# Mutating an antibody Fv against a YHS domain

A glutamate on a helix, just beyond a short run of cysteines and glycines, is the landmark of this site. The target is a YHS domain-containing protein from Armatimonadota, possibly one domain of it, and the binder is an antibody Fv. All structures and binding effects described here were computed, not measured.

Target sequence: MQLADYTNDKGEIVCPVMGTIIKDKSKAVGTYDFEGKRYYFCCGGCPELFEADPAKYSDGKALEPETKTDEHDH

Starting Fv: VH: QVKLVESGGGVVQPGRSLRLSCEASGFTVSNKTMHWVRQAPGKGLEWVAVIQGTLDNRYYADSVKGRFTISRDNSKNTVFMQMDSLRAEDTAVYYCHRLELTRYTAKDYWGQGTLVTVSS VL: DIQMTQSPSTLSASVGDRVTITCRASQFIEFFLAWYQQKPGKAPKLLIYKAIDLASGVPSRFSGSGSETHFTLTISSLQPDDVATYYCQEQFSTSRTFGQGTKVEIK

Predicted structure:
């Protein structure tokens, strides 16, 4: 069964932990299937981080600037 | 309580095979990242192999590629390492290792180790 | 494989001293570096992950710093319980290479 690949907004396959563009899926360092998507990683430690908290990484929030209500902690 | 128990070590001649087992309790090995790490007597740590992810991606140190195979049996909650074509330089204590990450911290688990001695 | 070079190989210091161990990677590994402590006859124990994050239950006198290719483990005030061999490990490549180790002794 094939799952849709996780991509950024430009349709590029990216490591959900590091944001690195993965131009060739066959050279990804690990994969992980979560909630109907296949995630590809750029590095050996990235799948372990993803595995620990898939929800943190699965929608790209870990790659974005902090926008929650405690922004005055700057 | 997370616990890892290795078994299957022993004394064998070069060219022979052994199969190591790592039985886990306190968590399920399915989809988890699991490692083998070895340490030759009086020497440093050497990473050997990993199995990780939902597709069981497997990677090996160059020193063991083509001779060692990591696998797991989820029904027995056990990780294996098949070691073929053993050499004297494979003599070591072999540890099963899990790095457990949470959102806020990390903790690792090691078994007690199992000794593999390869000698004529 | 990535080469991980630790220095020094052996370090002798007095109780209360600040101890610094370095680890250099042969290529860029971002923050994917862990530090382990191992006492004779025992399995290793994680001290630091992601270069700077203290593992569960590790005393606050341990700290990690660095990124990219140069990393440091610091013990702010050496204690007798800290006599051990210390290893860095890259967690960036598929090979997860360890450094060769640093033995820390009390004078």
């Amino acid at each position: 069964m094939q799952l849709a690949d996780y991509t950024n907004d430009k349709g590029e396959i990216v490591c959900p932990v590091m944001g690195t563009i993965i131009k060739d899926k066959s050279k990804a360092v690990g994969t992980y299937d979560f909630e109907g998507k296949r995630y590809y990683f750029c590095c050996g430690g990235c799948p372990e981080l993803f595995e620990a908290d898939p929800a943190k990484y699965s929608d790209g929030k870990a790659l974005e600037p902090e926008t929650k209500t405690d922004e005055h902690d700057h | 309580q997370v616990k890892l128990v290795e078994s299957g070590g022993g004394v064998v001649q070069p060219g022979r095979s052994l199969r190591l087992s790592c039985e886990a309790s306190g968590f399920t090995v399915s989809n988890k990242t699991m490692h083998w790490v070895r340490q030759a007597p009086g020497k440093g740590l050497e990473w050997v192999a990993v199995i990780q992810g939902t597709l069981d991606n497997r990677y090996y140190a160059d020193s063991v590629k083509g001779r060692f195979t990591i696998s797991r049996d989820n029904s027995k909650n056990t990780v294996f390492m098949q070691m073929d074509s053993l050499r004297a330089e494979d003599t070591a204590v072999y540890y099963c290792h899990r790095l457990e990450l949470t959102r806020y911290t990390a903790k690792d688990y090691w078994g007690q180790g199992t000794l593999v001695t390869v000698s004529s | 494989d990535i080469q991980m070079t630790q220095s020094p190989s052996t370090l002798s210091a007095s109780v209360g001293d600040r101890v610094t161990i370095t680890c250099r990677a042969s290529q860029f590994i971002e923050f994917f570096l862990a530090w382990y402590q191992q006492k004779p006859g025992k399995a290793p124990k994680l001290l630091i992950y992601k270069a700077i994050d203290l593992a569960s239950g590790v005393p606050s006198r341990f700290s990690g710093s660095g990124s990219e290719t140069h990393f440091t483990l610091t013990i702010s005030s050496l204690q007798p319980d800290d006599v051990a061999t210390y290893y860095c490990q890259e967690q960036f490549s598929t090979s997860r290479t360890f450094g060769q180790g640093t033995k820390v002794e009390i004078k």

Numbering runs sequentially along each chain, with no antibody scheme. Antibody residues are marked heavy-chain or light-chain, and all others belong to the target.

At the start, both antibody chains met that glutamate, Glu48. The heavy-chain CDR-H2 loop lay along the target's Gly30–Asp33 strand, while light-chain aromatics covered Met18 and the Cys43–Cys46 stretch. Each mutant was built from and compared with the baseline, the best design up to that point.

## Light-chain K50N

Light-chain Lys50, in CDR-L2, rested against the target's helical Leu49. Mutation to asparagine neither helped nor hurt predicted binding. The shorter side chain hardly reached Leu49, suggesting that this contact contributed little.

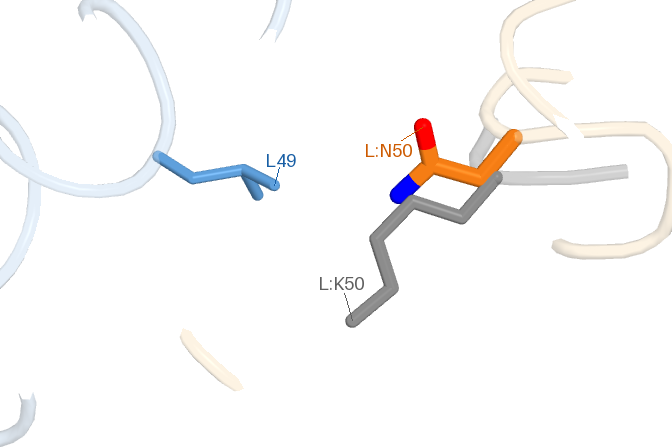
Light-chain K50N beside target Leu49, with the old side chain gray, the new one orange and the target blue. Throughout, dashed lines are the polar contacts of just the one model drawn; a bond that most other predictions lack is treated as absent in the text.

## Heavy-chain L101M

Heavy-chain Leu101, in CDR-H3, lay against Glu48 and Leu49. With methionine there, the Fv was predicted to bind as before. Both contacts persisted, so one sizeable nonpolar side chain apparently substituted for another.

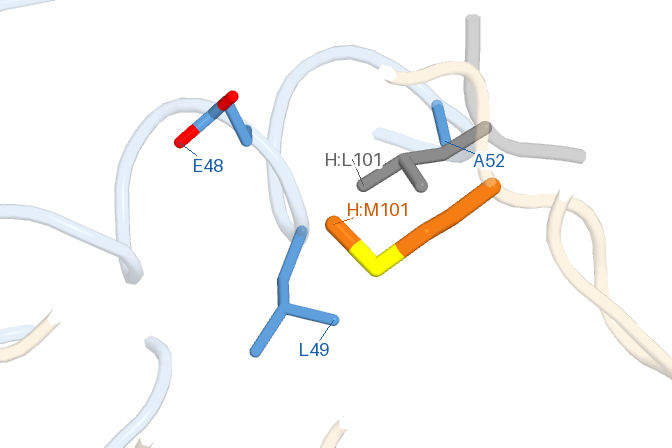
Heavy-chain L101M with target Glu48, Leu49 and Ala52.

## Heavy-chain N31Y, light-chain R96Q

Heavy-chain Asn31 grazed the target's Tyr32 and Glu51. Light-chain Arg96 hydrogen-bonded to the Gly44 backbone and formed a salt bridge with Glu48. The pair's computed effect was neutral.

The tyrosine remained peripheral, and the glutamine lost both polar bonds. Either those bonds were dispensable or new packing compensated: heavy-chain Tyr59 met Val29 and Gly30, and light-chain Tyr49 met Leu49.

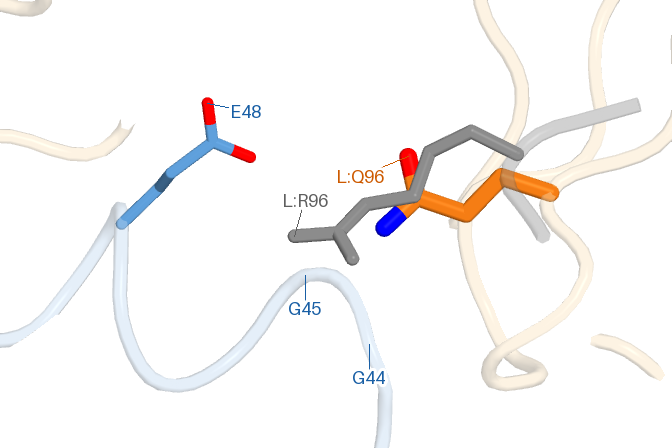
Light-chain R96Q with target Gly44, Gly45 and Glu48.

## Light-chain F32V

Light-chain Phe32, in CDR-L1, covered Met18, Cys43, Gly45, Cys46 and Leu49. The valine mutant was predicted to bind far more weakly than the baseline, and its complex could not be modelled reliably. A small branched side chain probably cannot span this broad, sulfur-rich patch as a ring can.

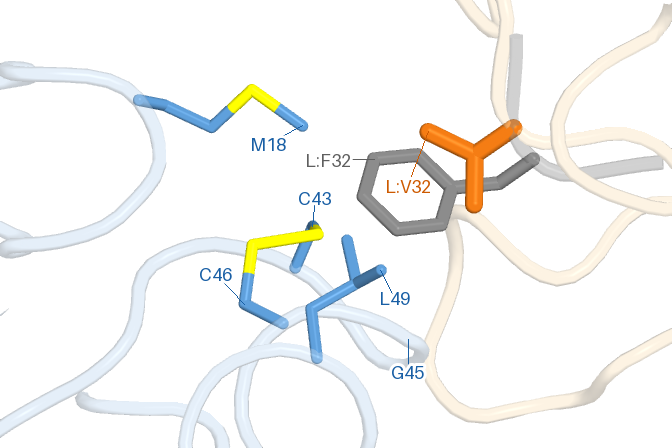
Light-chain F32V with target Met18, Cys43, Gly45, Cys46 and Leu49.

## Heavy-chain K32L

Heavy-chain Lys32, in CDR-H1, only brushed Glu51. With leucine, predicted binding was flat. The new side chain settled against Glu51, but a nonpolar group presumably gains little beside a carboxylate.

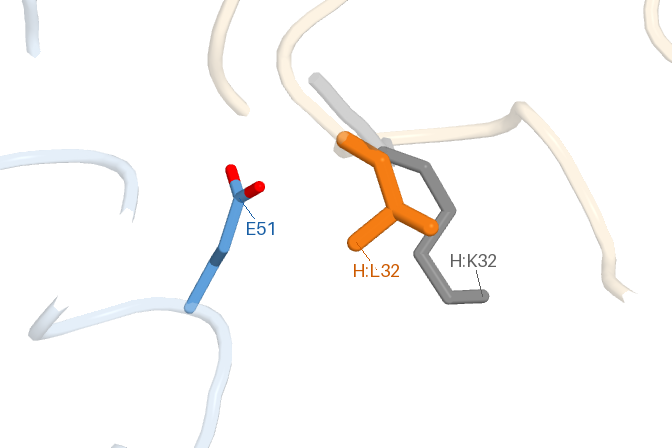
Heavy-chain K32L beside target Glu51.

## Heavy-chain G53E/R98Y/L101M

Heavy-chain Gly53 skirted the target's Thr31 and Tyr32, heavy-chain Arg98 formed a salt bridge with Glu51, and heavy-chain Leu101 lay on the helix. This mutant ranked far below the baseline for predicted binding.

The glutamate met Tyr32, the tyrosine made no lasting target contact, and the methionine kept the leucine's partners. Nearby, heavy-chain Thr33 lost its backbone bond to Glu51, and heavy-chain Gln52 and Thr54 lost packing. Since L101M alone was neutral, G53E, R98Y or both probably unsettled the loops.

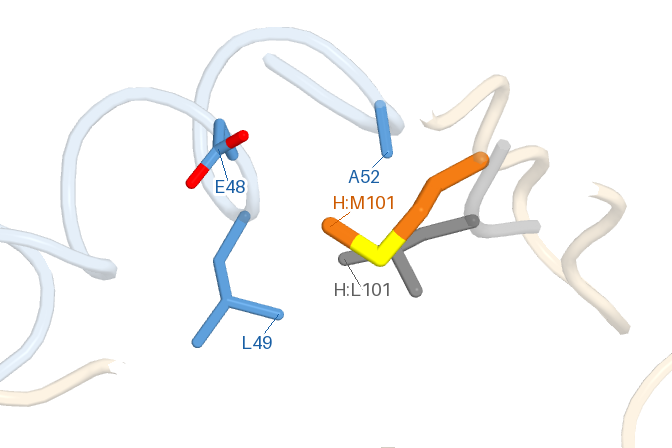
Heavy-chain L101M with target Glu48, Leu49 and Ala52.

## Heavy-chain T33N/Q52L, light-chain F32W

Heavy-chain Thr33 touched Glu48 and hydrogen-bonded to Glu51, heavy-chain Gln52 leaned on Pro47, and light-chain Phe32 covered the Met18 patch. Together, the mutations badly hurt predicted binding.

The asparagine traded the side-chain bond to Glu51 for bonds to Glu48 and the Pro47 backbone. The leucine and tryptophan retained their predecessors' partners. These contacts do not explain so large a drop.

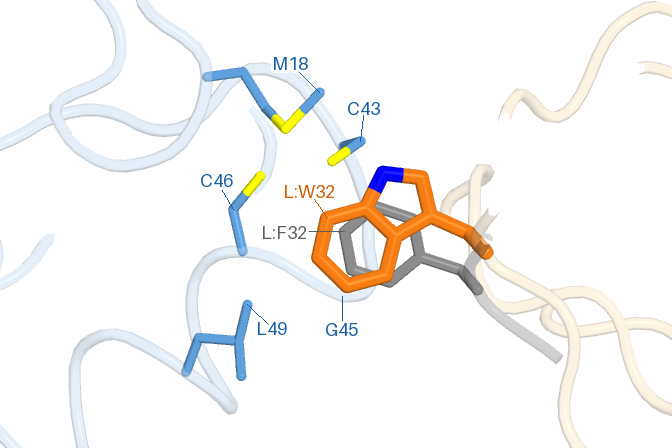
Light-chain F32W with target Met18, Cys43, Gly45, Cys46 and Leu49.

## Heavy-chain T54S/N57K/R103K

Heavy-chain Thr54 touched the target's Tyr32 and bonded to the Asp33 backbone. Heavy-chain Asn57 lay against Gly30 and hydrogen-bonded to both the backbone and side chain of Thr31, while heavy-chain Arg103 grazed Asp53. Once mutated, the Fv was expected to bind much more loosely.

The serine bonded to Thr31 and Asp33, but the lysine at 57 abandoned Thr31 for the Ser26 backbone, and heavy-chain Tyr59 lost its bond to Gly30. Position 103 stayed marginal. CDR-H2 seems to have shifted along the strand, though no single mutation can be blamed.

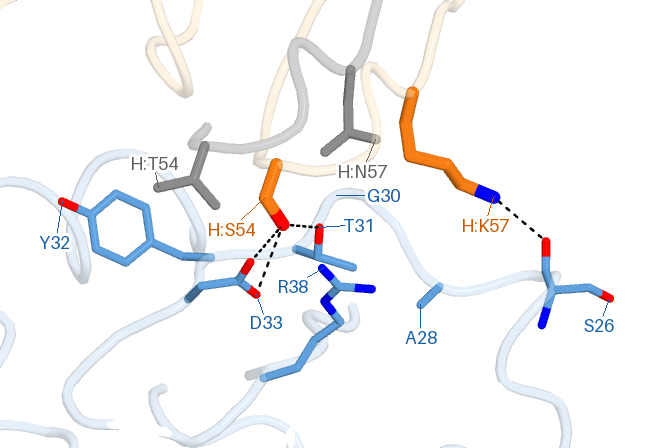
Heavy-chain T54S/N57K with target Ser26, Ala28, Gly30–Asp33 and Arg38.

## Heavy-chain T54D/L101T, light-chain F92L

Heavy-chain Thr54 sat by the target's Asp33, heavy-chain Leu101 lay on the helix, and light-chain Phe92 touched Cys43 and bonded backbone to backbone with Gly44. The modelled effect was unfavorable for binding.

The light-chain leucine preserved both contacts. The aspartate, however, put negative charge near Asp33, and the threonine gave up helix packing for a bond to the Glu48 backbone. Either could have been costly.

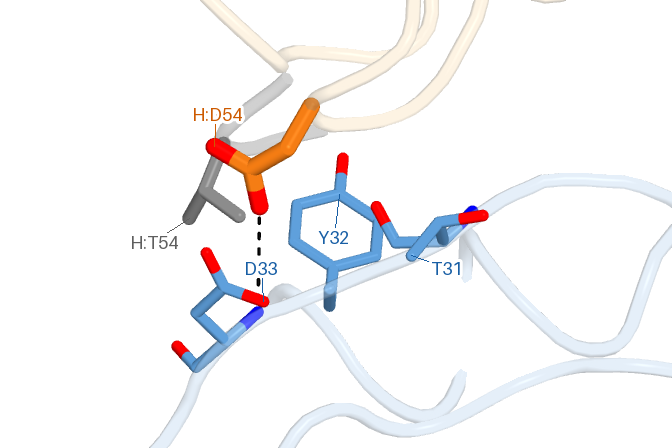
Heavy-chain T54D with target Thr31, Tyr32 and Asp33.

## Heavy-chain T33V/L55E

Heavy-chain Thr33 offered its hydroxyl to Glu51, and heavy-chain Leu55 rested on Arg38. This mutant was predicted to bind more weakly than the baseline.

Valine added contact with Pro47 but lacked the hydroxyl. The glutamate formed a salt bridge with Arg38 yet also approached Asp33, and light-chain Glu30 left Met18. The lost bond and the repulsion may have outweighed the new bridge.

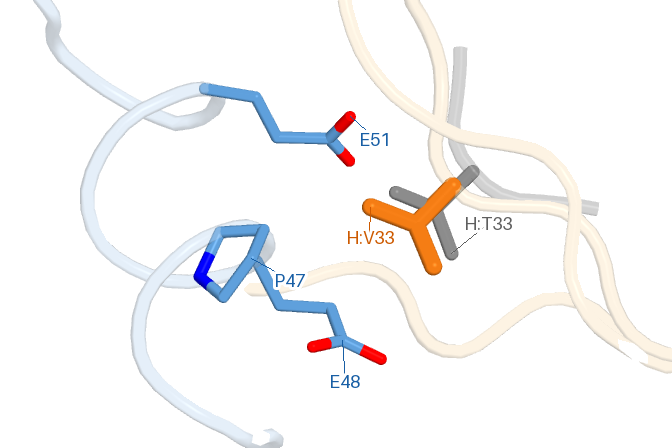
Heavy-chain T33V with target Pro47, Glu48 and Glu51.

## Heavy-chain L101N, light-chain T94A/R96K

Heavy-chain Leu101 covered Glu48 and Leu49, light-chain Thr94 touched Val29, and light-chain Arg96 held Gly44 and Glu48. With all three replaced, predicted binding went down.

Lysine reproduced the arginine's contacts, whereas asparagine and alanine scarcely reached their partners. Lost packing is the likelier cause.

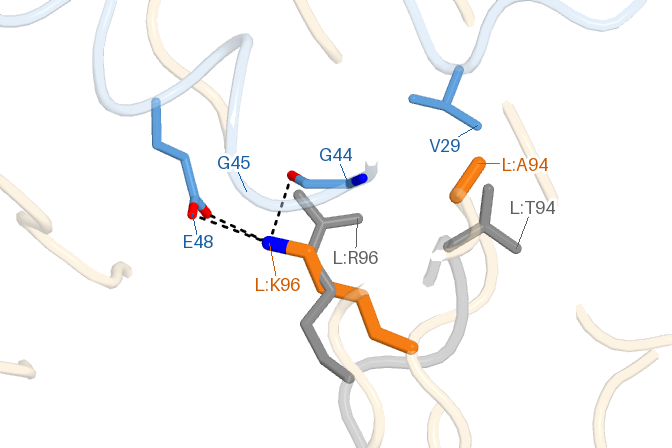
Light-chain T94A/R96K with target Val29, Gly44, Gly45 and Glu48.

## Heavy-chain N57D

Heavy-chain Asn57 lay against Gly30 and hydrogen-bonded to the target's Thr31. The aspartate mutant ranked above the baseline for predicted binding and was carried forward.

The same contacts remained, and a carboxylate may accept those hydrogen bonds more strongly than an amide. Heavy-chain Tyr59 also met Val29, but it had done so in neutral and weaker mutants too.

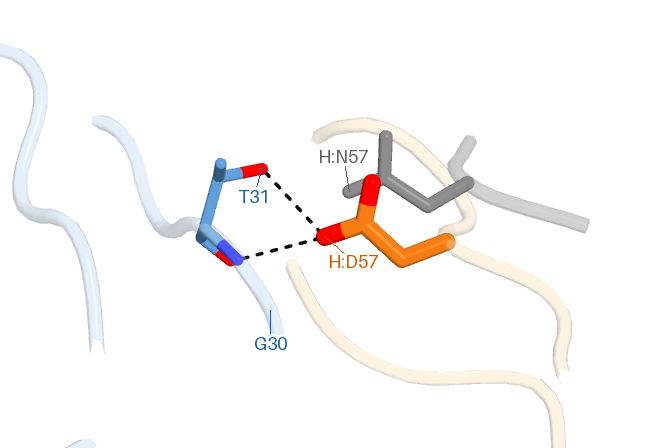
Heavy-chain N57D with target Gly30 and Thr31.

## Heavy-chain L99Y, light-chain T94M

Heavy-chain Leu99 just brushed Glu48, and light-chain Thr94 touched Val29. Enlarging both severely hurt predicted binding, and no trustworthy complex emerged. Crowding is plausible, but there were no contacts to show where.

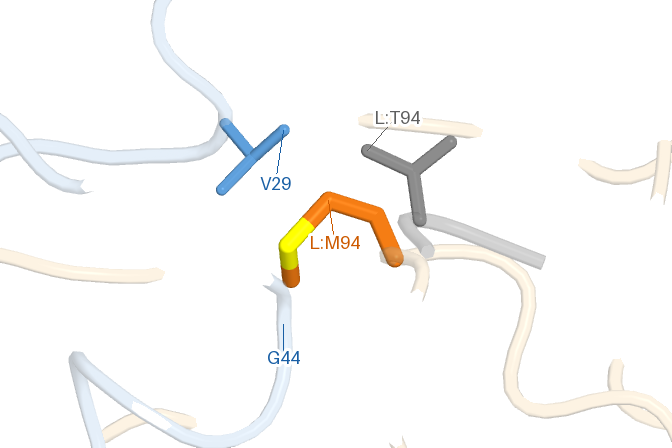
Light-chain T94M with target Val29 and Gly44.

## Heavy-chain D57T

Heavy-chain Asp57 held the target's Thr31 through hydrogen bonds. With threonine there, the Fv was modelled to bind far more loosely.

Contact with Gly30 survived, but the bonds to Thr31 vanished, as they had with lysine. The position appears to need the reach and acceptor geometry that aspartate and asparagine share.

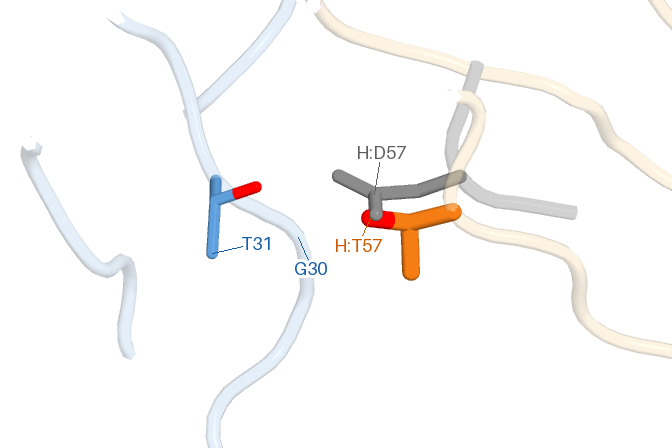
Heavy-chain D57T with target Gly30 and Thr31.

## Heavy-chain L55R, light-chain F32W

Heavy-chain Leu55 rested on Arg38. In this baseline, light-chain Phe32 covered Met18, Cys43, Gly45 and Cys46. The pair's predicted effect was favorable, and both mutations joined the baseline.

Tryptophan extended the coverage to Leu49. The arginine lay against Asp33 and Arg38, where the acid may have offset the like charge. Heavy-chain Asn31 also met Tyr32, and heavy-chain Arg103 bonded to the Ala62 and Leu63 backbones. Neither mutation was isolated, but the result suggests that tryptophan alone did not cause the earlier drop with heavy-chain T33N/Q52L.

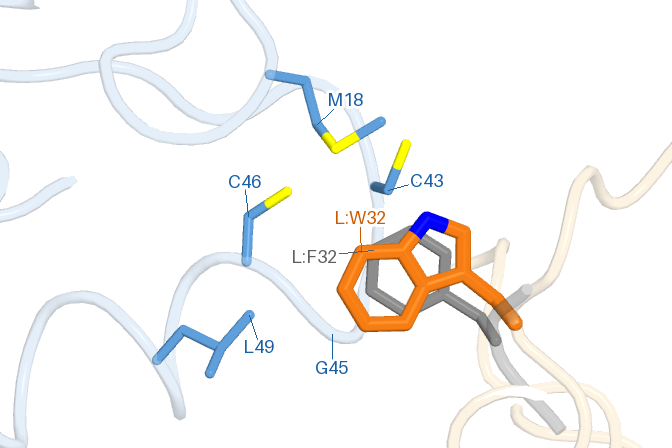
Light-chain F32W with target Met18, Cys43, Gly45, Cys46 and Leu49.

## Heavy-chain T54N/L101I

Heavy-chain Thr54 contacted the target's Tyr32 and Asp33, and heavy-chain Leu101 contacted Glu48 and Leu49. This mutant was predicted to bind about as strongly as the baseline, which was retained.

Asparagine kept the bond to the Asp33 backbone, and isoleucine additionally reached Ala52. Heavy-chain Arg55 gained a salt bridge with Asp33 while heavy-chain Arg98 lost its bridge with Glu51, so gains and losses may have cancelled.

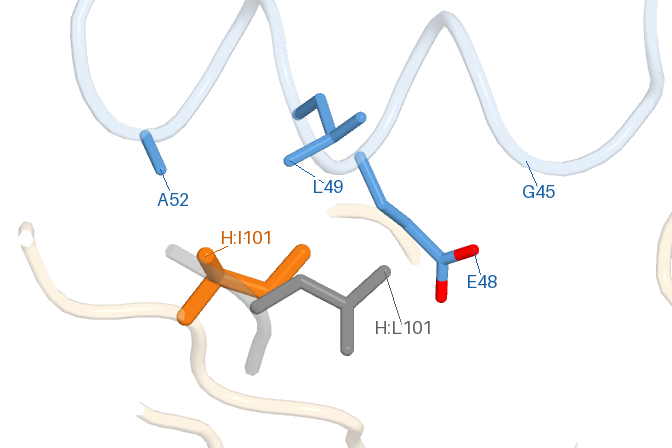
Heavy-chain L101I with target Gly45, Glu48, Leu49 and Ala52.

## Heavy-chain L101Y, light-chain F28S/D53N

Heavy-chain Leu101 lay on Glu48 and Leu49, while light-chain Phe28 and Asp53 had no persistent target contact. Predicted binding went up, and all three mutations were kept.

Tyrosine covered the same helix residues and heavy-chain Leu99 closed against Glu48, although heavy-chain Arg103 lost its bonds to Ala62, Leu63 and Glu64. Both light-chain positions stayed clear of the target. The broader ring may have helped, as may removing a negative charge when facing an acidic target, but these effects were not separated.

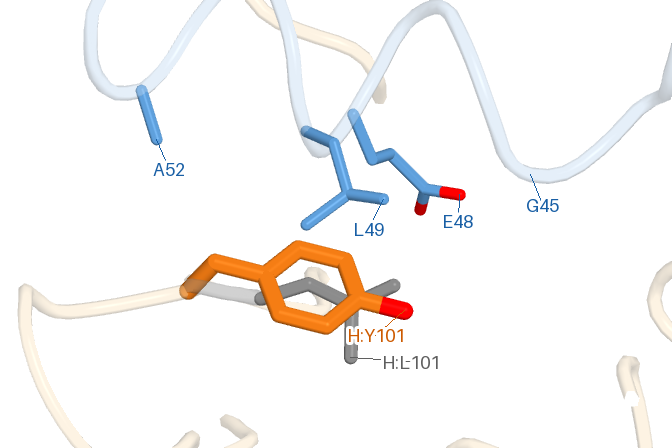
Heavy-chain L101Y with target Gly45, Glu48, Leu49 and Ala52.

## The resulting Fv

The best design carried heavy-chain L55R/N57D/L101Y and light-chain F28S/F32W/D53N. Its predicted binding was far better than the starting design's, and its interface was modelled with confidence.

Final Fv: VH: QVKLVESGGGVVQPGRSLRLSCEASGFTVSNKTMHWVRQAPGKGLEWVAVIQGTRDDRYYADSVKGRFTISRDNSKNTVFMQMDSLRAEDTAVYYCHRLEYTRYTAKDYWGQGTLVTVSS VL: DIQMTQSPSTLSASVGDRVTITCRASQSIEFWLAWYQQKPGKAPKLLIYKAINLASGVPSRFSGSGSETHFTLTISSLQPDDVATYYCQEQFSTSRTFGQGTKVEIK

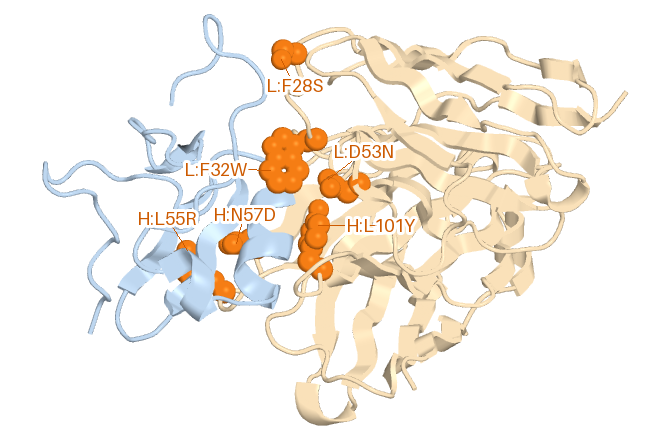
The final complex, with the target pale blue, the Fv pale orange and side chains that differ from the start as orange spheres.

## What this target wants

The predictions favored an aromatic ring at light-chain 32, spread over Met18, Cys43, Gly45, Cys46 and Leu49, and a short hydrogen-bond acceptor at heavy-chain 57, preferably aspartate, facing Thr31. Single mutations supported both conclusions, with valine strongly disfavored at the first position and threonine at the second.

Evidence elsewhere came mostly from combinations. Heavy-chain 101 suited a bulky side chain over Glu48 and Leu49, with tyrosine in the best design and small polar residues only in weaker ones. Every improved design kept heavy-chain Thr33 and Arg98 beside Glu51, and light-chain Thr94 at Val29. Salt bridges were a poor guide, since those to Glu48 and Glu51 each vanished in a neutral mutant.

Near Asp33, the predictions favored an uncharged polar residue at heavy-chain 54 and accommodated arginine at 55. They argued against acids at either position, and against enlarging heavy-chain 99 and light-chain 94 together.